Target, GDP-mannose 4,6-dehydratase from a Chloroflexota bacterium (possibly one domain of it): MTEKFLVTGGAGFTGSHLCEKLVHNGHHVVAIDDLSTGRLENIQHLRPLPNFQFVRETITNLQVLDHLTSEADIVVHR

Starting antibody Fv: VH: DVQLQESGPSLVKPSQTLSLTCSVTGDSITNFIWSWIRKFPGNRLEYMGYVSWLGLTDYNPSLKSRISITRDTSKNQYYLDLNSVTTEDTATYYCANDDKGYWGQGTLVTVSA VL: DIVLTQSPATLSVTPGNSVSLSCRASQSINDYLHWYQQKSHESPRLLIKYASTLESGIPSRFRGRGRGTRFRLSINSVETEDFGMYFCQQADDQLRTFGGGTKLEIK

A model of the two together, with the target as the first chain:
Amino acid sequence: MTEKFLVTGGAGFTGSHLCEKLVHNGHHVVAIDDLSTGRLENIQHLRPLPNFQFVRETITNLQVLDHLTSEADIVVHR
Amino acid sequence: DVQLQESGPSLVKPSQTLSLTCSVTGDSITNFIWSWIRKFPGNRLEYMGYVSWLGLTDYNPSLKSRISITRDTSKNQYYLDLNSVTTEDTATYYCANDDKGYWGQGTLVTVSA
Amino acid sequence: DIVLTQSPATLSVTPGNSVSLSCRASQSINDYLHWYQQKSHESPRLLIKYASTLESGIPSRFRGRGRGTRFRLSINSVETEDFGMYFCQQADDQLRTFGGGTKLEIK
Repeated sequence: MTEKFLVTGGAGFTGSHLCEKLVHNGHHVVAIDDLSTGRLENIQHLRPLPNFQFVRETITNLQVLDHLTSEADIVVHR
Repeated sequence: DVQLQESGPSLVKPSQTLSLTCSVTGDSITNFIWSWIRKFPGNRLEYMGYVSWLGLTDYNPSLKSRISITRDTSKNQYYLDLNSVTTEDTATYYCANDDKGYWGQGTLVTVSA
Repeated sequence: DIVLTQSPATLSVTPGNSVSLSCRASQSINDYLHWYQQKSHESPRLLIKYASTLESGIPSRFRGRGRGTRFRLSINSVETEDFGMYFCQQADDQLRTFGGGTKLEIK
């Protein structure tokens, strides 16, 4: 079963491990993180994959967040 | 089997908008990343931009003021609009899921008065 | 901006001989580099992903290697069907880029 995930804080320690597991289980994952505490190196190995995408943006940007949330199947906040 | 097919005009006049359609079968455009790529005379390839499964887009900086990529998920189609074309936009245009190795056959678009 | 520089621009070879094509990245991209072949009047054909992983259906005479900034595509015992353009593509950034290409032509 393939789901479309939005993971906030996806470049953080726990968020990036969740992203990795979801991607490797065949799900489509968008990680959103402003990199204030998250680090790009935590997800760099996922960025080349066809079912992973990273958005560098703050979750306070409601226009971007509303769009992504409306399209995702599951939103996970980290 | 995933298939992509470009359609649109083969001749566009300078200053007009080049508009192309990619029709996709065998997979949903709400999966993965779908791109437009062009090949110039002289065999140089240029990645123009993409639309992904949540409708996110990004564009080659050299084109960003003139390019738009959109989609219609109910038709399983995605689109290229390139505004204000010049003869330098003459190229073969491909739609692709290049990460998966899926390419359309390409359509030659000539920009000429 | 990740710039890929391919060399040589043109490589002439007699069928049966082996060749090696270079792709250099302006910054480290680990192994996130793909190789494409494009023959005249055809769409690009994905040969190798992640620097060294041969795609299904691609002959074993093709081999990729490299990591960081320096990458090579080798063709052992070139066949007449191998002539055409070869492009590297970086996949480190979500917005992909291509190298300028190497034309492989008959000597």

The site spanned the target's strands around Lys4, His28 to Val30 and Gln53, the Pro48 to Asn51 loop, and the helices carrying Gln44 and Glu71. VH lay against the strands and the Glu71 helix, while VL reached Gln44, Pro48, Gln53 and Phe54. Numbering is sequential along each chain, and antibody residues are marked VH or VL. All structures and binding effects here were computed, not measured.

## VH T30S

Variant VH T30S behaved as a severely compromised binder in the prediction. VH Thr30, in CDR-H1, had made a backbone hydrogen bond to target Lys4. Serine has the same backbone, yet no reliable complex could be modelled, so the contacts left the loss unexplained.

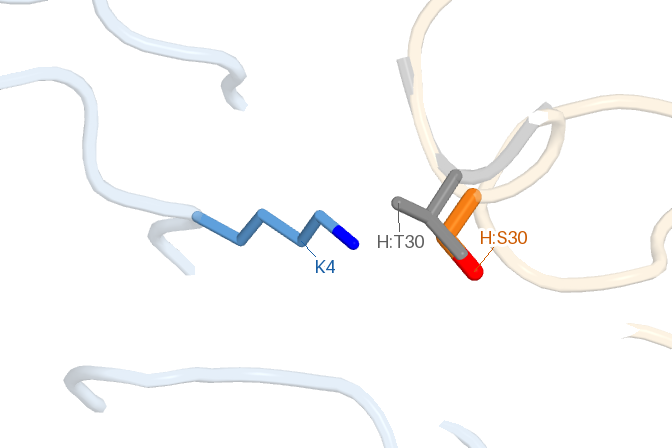
VH T30S beside target Lys4, with the old side chain gray, the new one orange and target residues blue. Here and below, any dashes link polar atoms that lie close in one sampled model; the text follows the consensus of the predictions, so the two can differ.

## VL R96E

Predicted affinity class for VL R96E: severely compromised. VL Arg96, in CDR-L3, had only grazed target Pro48, and glutamate gave no dependable binding pose. Reversing the charge may have disturbed the loop or its surroundings.

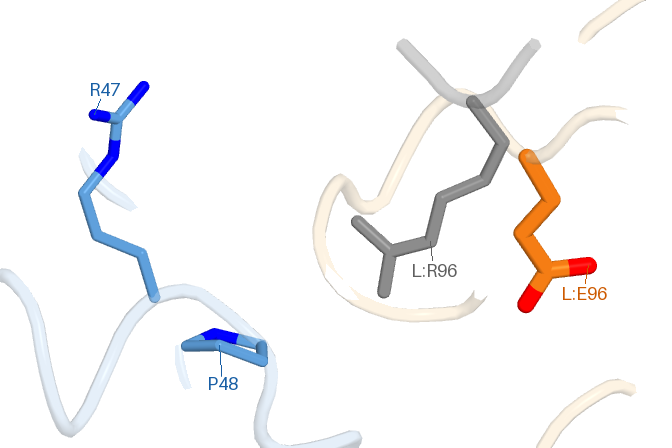
VL R96E near target Arg47 and Pro48.

## VH L54I + VL Y50V

Relative to the best design so far, VH L54I + VL Y50V made a poorer predicted binder. In CDR-H2, VH Ile54 kept leucine's contacts with target Val30, Leu68 and Glu71 but lost Lys4. In CDR-L2, VL Val50 gave up tyrosine's faint touch on target Pro48 to Pro50. Both side chains branch near the backbone and may have lacked reach, though neither was tested alone.

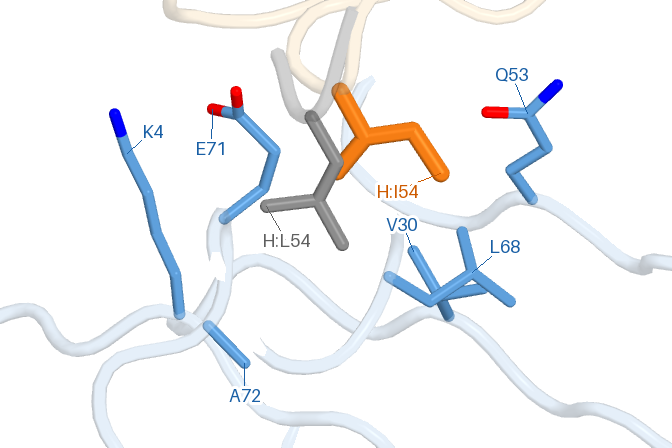
VH L54I among target Lys4, Val30, Leu68 and Glu71.

## VL Y32E

Introducing VL Y32E brought a decline in predicted binding. VL Tyr32, in CDR-L1, had rested against target Gln44 and Pro48; with glutamate the pose became uncertain. A charge may have been poorly suited to this uncharged patch.

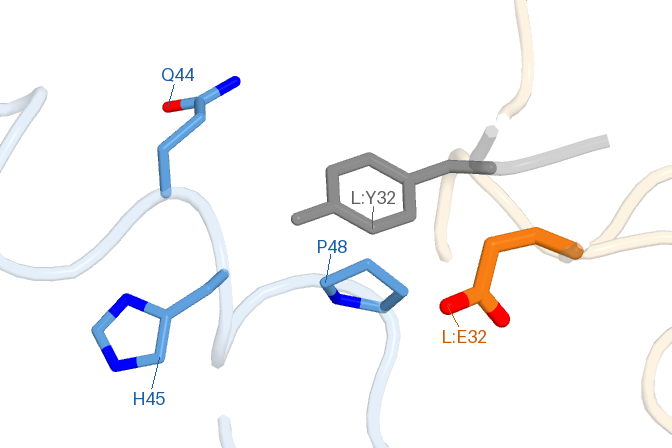
VL Y32E beside target Gln44, His45 and Pro48.

## VH S52G

Variant VH S52G was modelled as a much weaker binder. VH Ser52 had hydrogen-bonded to target Gln53. Glycine removed the hydroxyl and may also have loosened CDR-H2, and no trustworthy pose emerged.

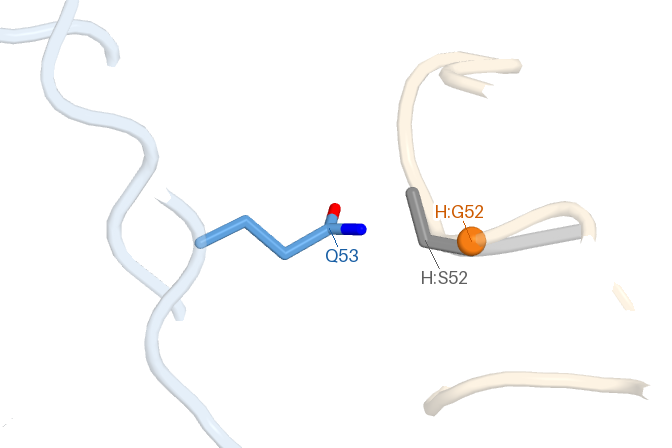
VH S52G beside target Gln53.

## VH W53S + VL Y32M

Computed affinity class for VH W53S + VL Y32M: severely compromised. VH Trp53 had covered target Lys4, His28 to Val30 and Asn51 to Gln53, a surface serine is too small to span. The complex could not be placed reliably. Losing tryptophan was a plausible cause, but the VL Tyr32 ring was removed too.

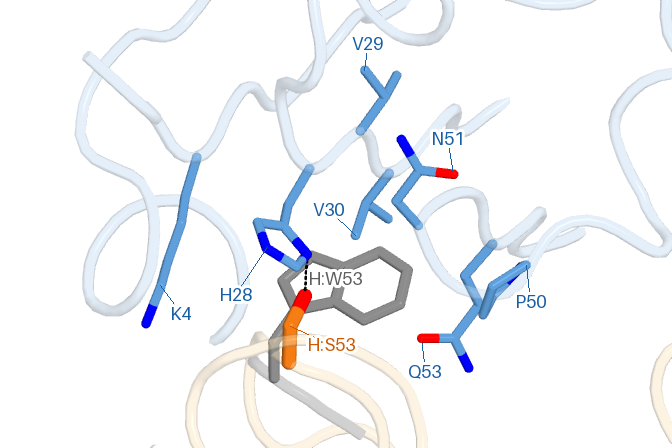
VH W53S against target His28 to Val30 and Asn51.

## VL D93Y

Compared with the best design so far, VL D93Y gave an equivalent predicted binder. Aspartate and tyrosine both only brushed target Arg47, suggesting that this CDR-L3 position contributed little. The starting design was kept.

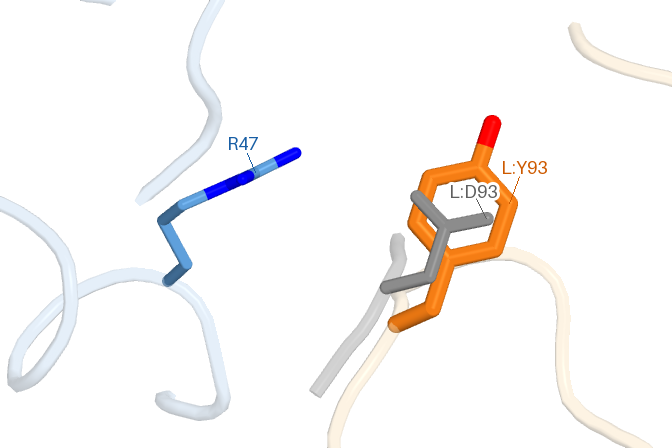
VL D93Y near target Arg47.

## VH W53F + VL Y50F

With VH W53F + VL Y50F came an improvement in predicted binding, and both mutations were carried forward. VH Phe53 kept all of tryptophan's packing except that on target Lys4, and VL Phe50 settled against target Pro48, which tyrosine had only skimmed. VH Leu54 also reached target Ala72, and VL Arg96 hydrogen-bonded to the target's Pro48 backbone. The slimmer rings may have allowed a closer fit, but their contributions could not be separated.

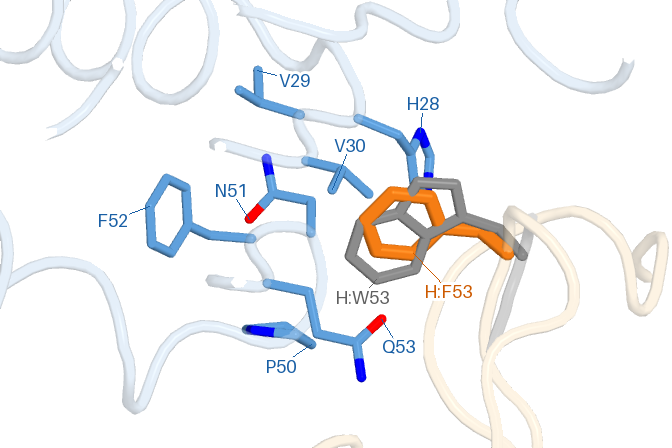
VH W53F against target His28 to Val30 and Pro50 to Gln53.

## VH F32H

Variant VH F32H behaved as a compromised binder in the model. Histidine kept the CDR-H1 backbone hydrogen bond to target His28 but lost phenylalanine's packing on His28, Pro50 and Asn51. The smaller, more polar ring apparently filled this spot less well.

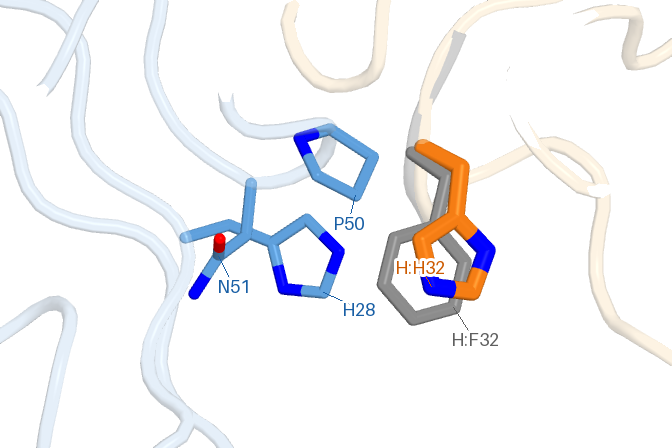
VH F32H beside target His28, Pro50 and Asn51.

## VL F50L

Predicted affinity class for VL F50L: essentially unaltered. Leucine lay against target Pro48 as phenylalanine had, so an aromatic ring seemed unnecessary, and nearby VL hydrogen bonds were both gained and lost. VL Phe50 was retained.

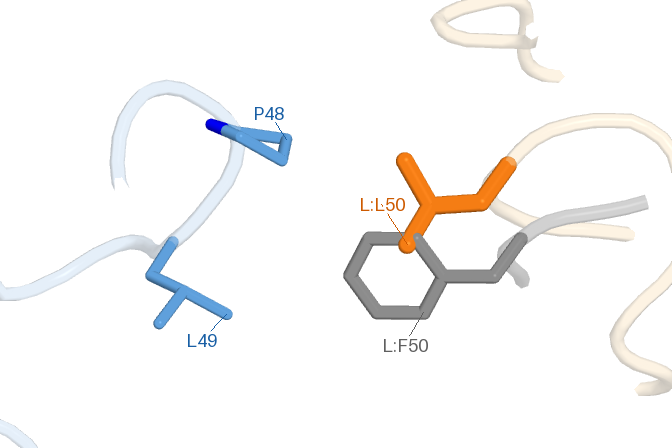
VL F50L beside target Pro48 and Leu49.

## VH L54F

Relative to the best design so far, VH L54F made a better predicted binder and was carried forward. Phenylalanine touched the same target residues as leucine (Lys4, Val30, Leu68, Glu71 and Ala72) and kept the backbone hydrogen bond to His67. The larger ring probably filled this mostly nonpolar space between strands and helix more completely.

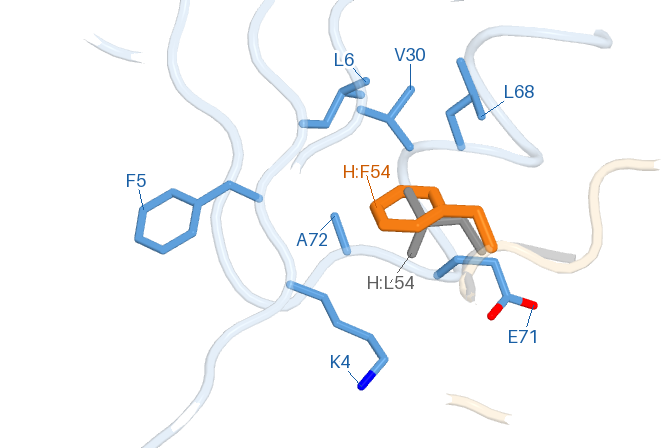
VH L54F among target Lys4, Val30, Leu68, Glu71 and Ala72.

## VH F32H in the VH Phe54 background

Introducing VH F32H here produced a decline in predicted binding. Packing on target His28, Pro50 and Asn51 again disappeared, and VH Thr30 and Asn31 also lost their hydrogen bonds to target Lys4.

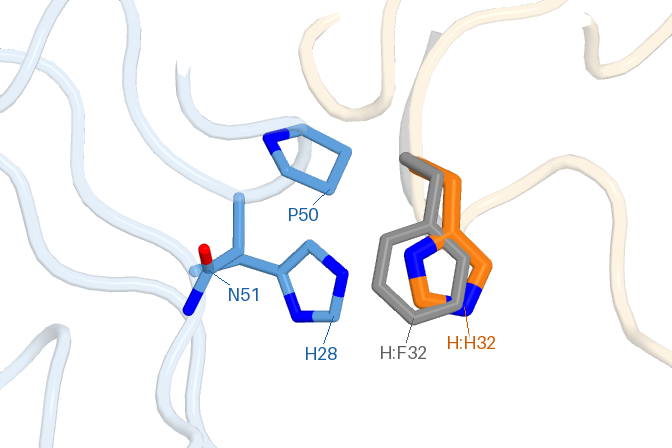
VH F32H near target His28, Pro50 and Asn51.

## VH I33T + VH Y50L

Variant VH I33T + VH Y50L was predicted to be a severely compromised binder. VH Thr33 lost isoleucine's light contact with target Pro50 and Phe52, and VH Leu50 had no hydroxyl to replace tyrosine's hydrogen bond to target Gln53. VH Phe32 also lost its hold on target His28. Either mutation could have been responsible.

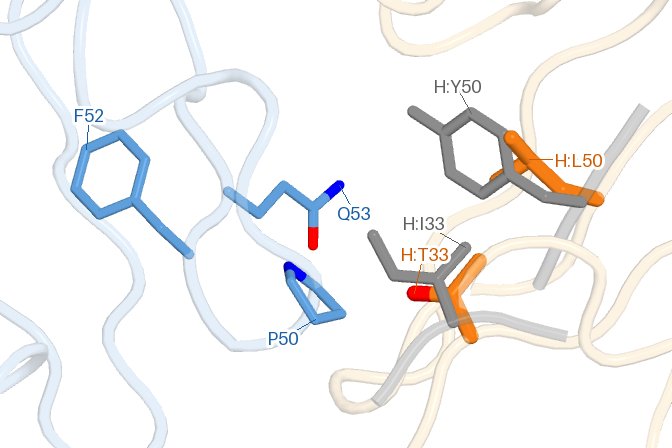
VH I33T + VH Y50L beside target Pro50, Phe52 and Gln53.

## VL Y32S

Modelled affinity class for VL Y32S: about unaltered, so tyrosine stayed. Serine kept the contact with target Pro48 but lost Gln44 and His45. The ring thus seemed dispensable here, hinting that glutamate's earlier cost came from its charge, although the background had changed.

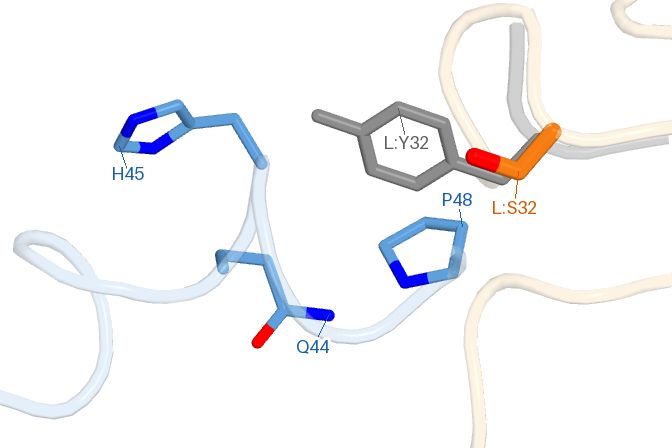
VL Y32S beside target Gln44, His45 and Pro48.

## VH N31H

Against the best design so far, VH N31H gave a better predicted binder and was carried forward. Histidine still packed on target His28 but dropped asparagine's hydrogen bond to Lys4. The backbone bond to target Lys4 passed from VH Thr30 to VH Phe53, and VH Phe54 reached target Leu6. The gain may have come from this reseating of CDR-H2.

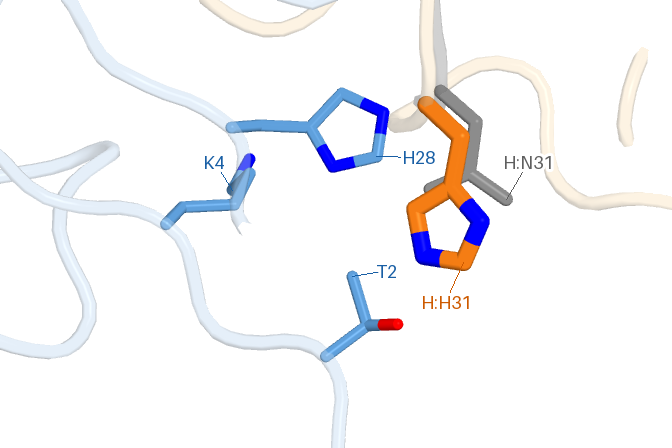
VH N31H beside target Thr2, Lys4 and His28.

## VH F53G

Introducing VH F53G led to a steep decline in predicted binding. Glycine kept the backbone hydrogen bond to target Lys4 but lost all packing on His28 to Val30, Asn51 and Phe52. VH His31 and Phe32 also stopped packing on target His28, suggesting that the ring supported its neighbours too.

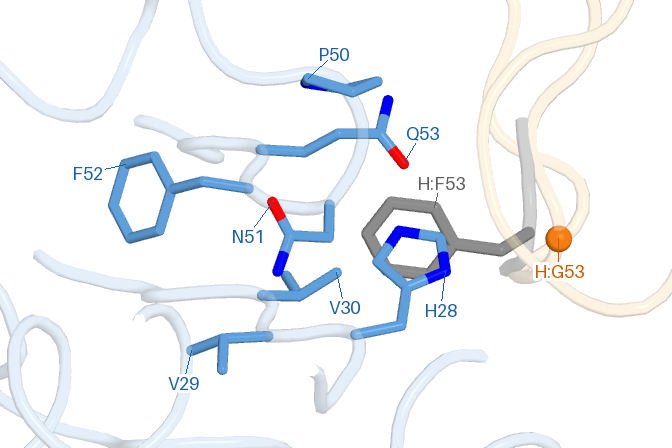
VH F53G against target His28 to Val30, Asn51 and Phe52.

## VH F32H in the VH His31 background

Variant VH F32H behaved here as a binder predicted to be about equivalent to the best design so far, and was not kept. The same packing on target His28, Pro50 and Asn51 was lost, while VH Thr30 regained its bond to target Lys4 and VH His31 touched target Thr2. These contacts may have offset the loss.

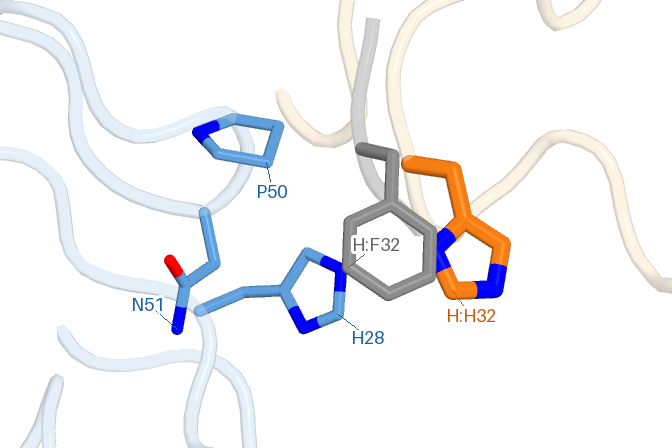
VH F32H next to target His28, Pro50 and Asn51.

## What the predictions favored

The best design overall carried VH N31H + VH W53F + VH L54F + VL Y50F. It had a confidently modelled interface and was predicted to bind far better than the start.

Its sequence: VH: DVQLQESGPSLVKPSQTLSLTCSVTGDSITHFIWSWIRKFPGNRLEYMGYVSFFGLTDYNPSLKSRISITRDTSKNQYYLDLNSVTTEDTATYYCANDDKGYWGQGTLVTVSA VL: DIVLTQSPATLSVTPGNSVSLSCRASQSINDYLHWYQQKSHESPRLLIKFASTLESGIPSRFRGRGRGTRFRLSINSVETEDFGMYFCQQADDQLRTFGGGTKLEIK

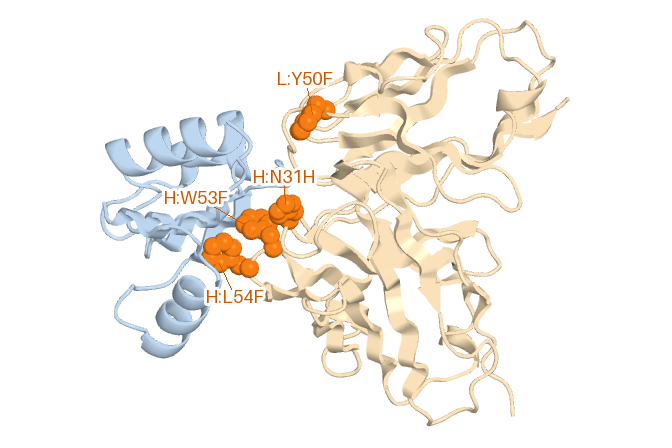
The whole final complex, with the target pale blue, the antibody pale orange and the mutated side chains as orange spheres.

The predictions favored an interface built on CDR-H2: an aromatic ring at VH 53 over the target's His28 to Val30 strand, phenylalanine at VH 54 between Val30 and Leu68, and the hydroxyls of VH Tyr50 and Ser52 directed at target Gln53. In CDR-H1 they favored Thr30, His31 and Phe32, although the need for Phe32 depended on the background. Around target Pro48 they favored keeping VL Arg96 and accepted phenylalanine or leucine at VL 50, while VL 32 tolerated serine and the peripheral VL 93 tolerated tyrosine. They argued against glycine at VH 52, very small side chains at VH 53, serine at VH 30, and glutamate at VL 32 or VL 96.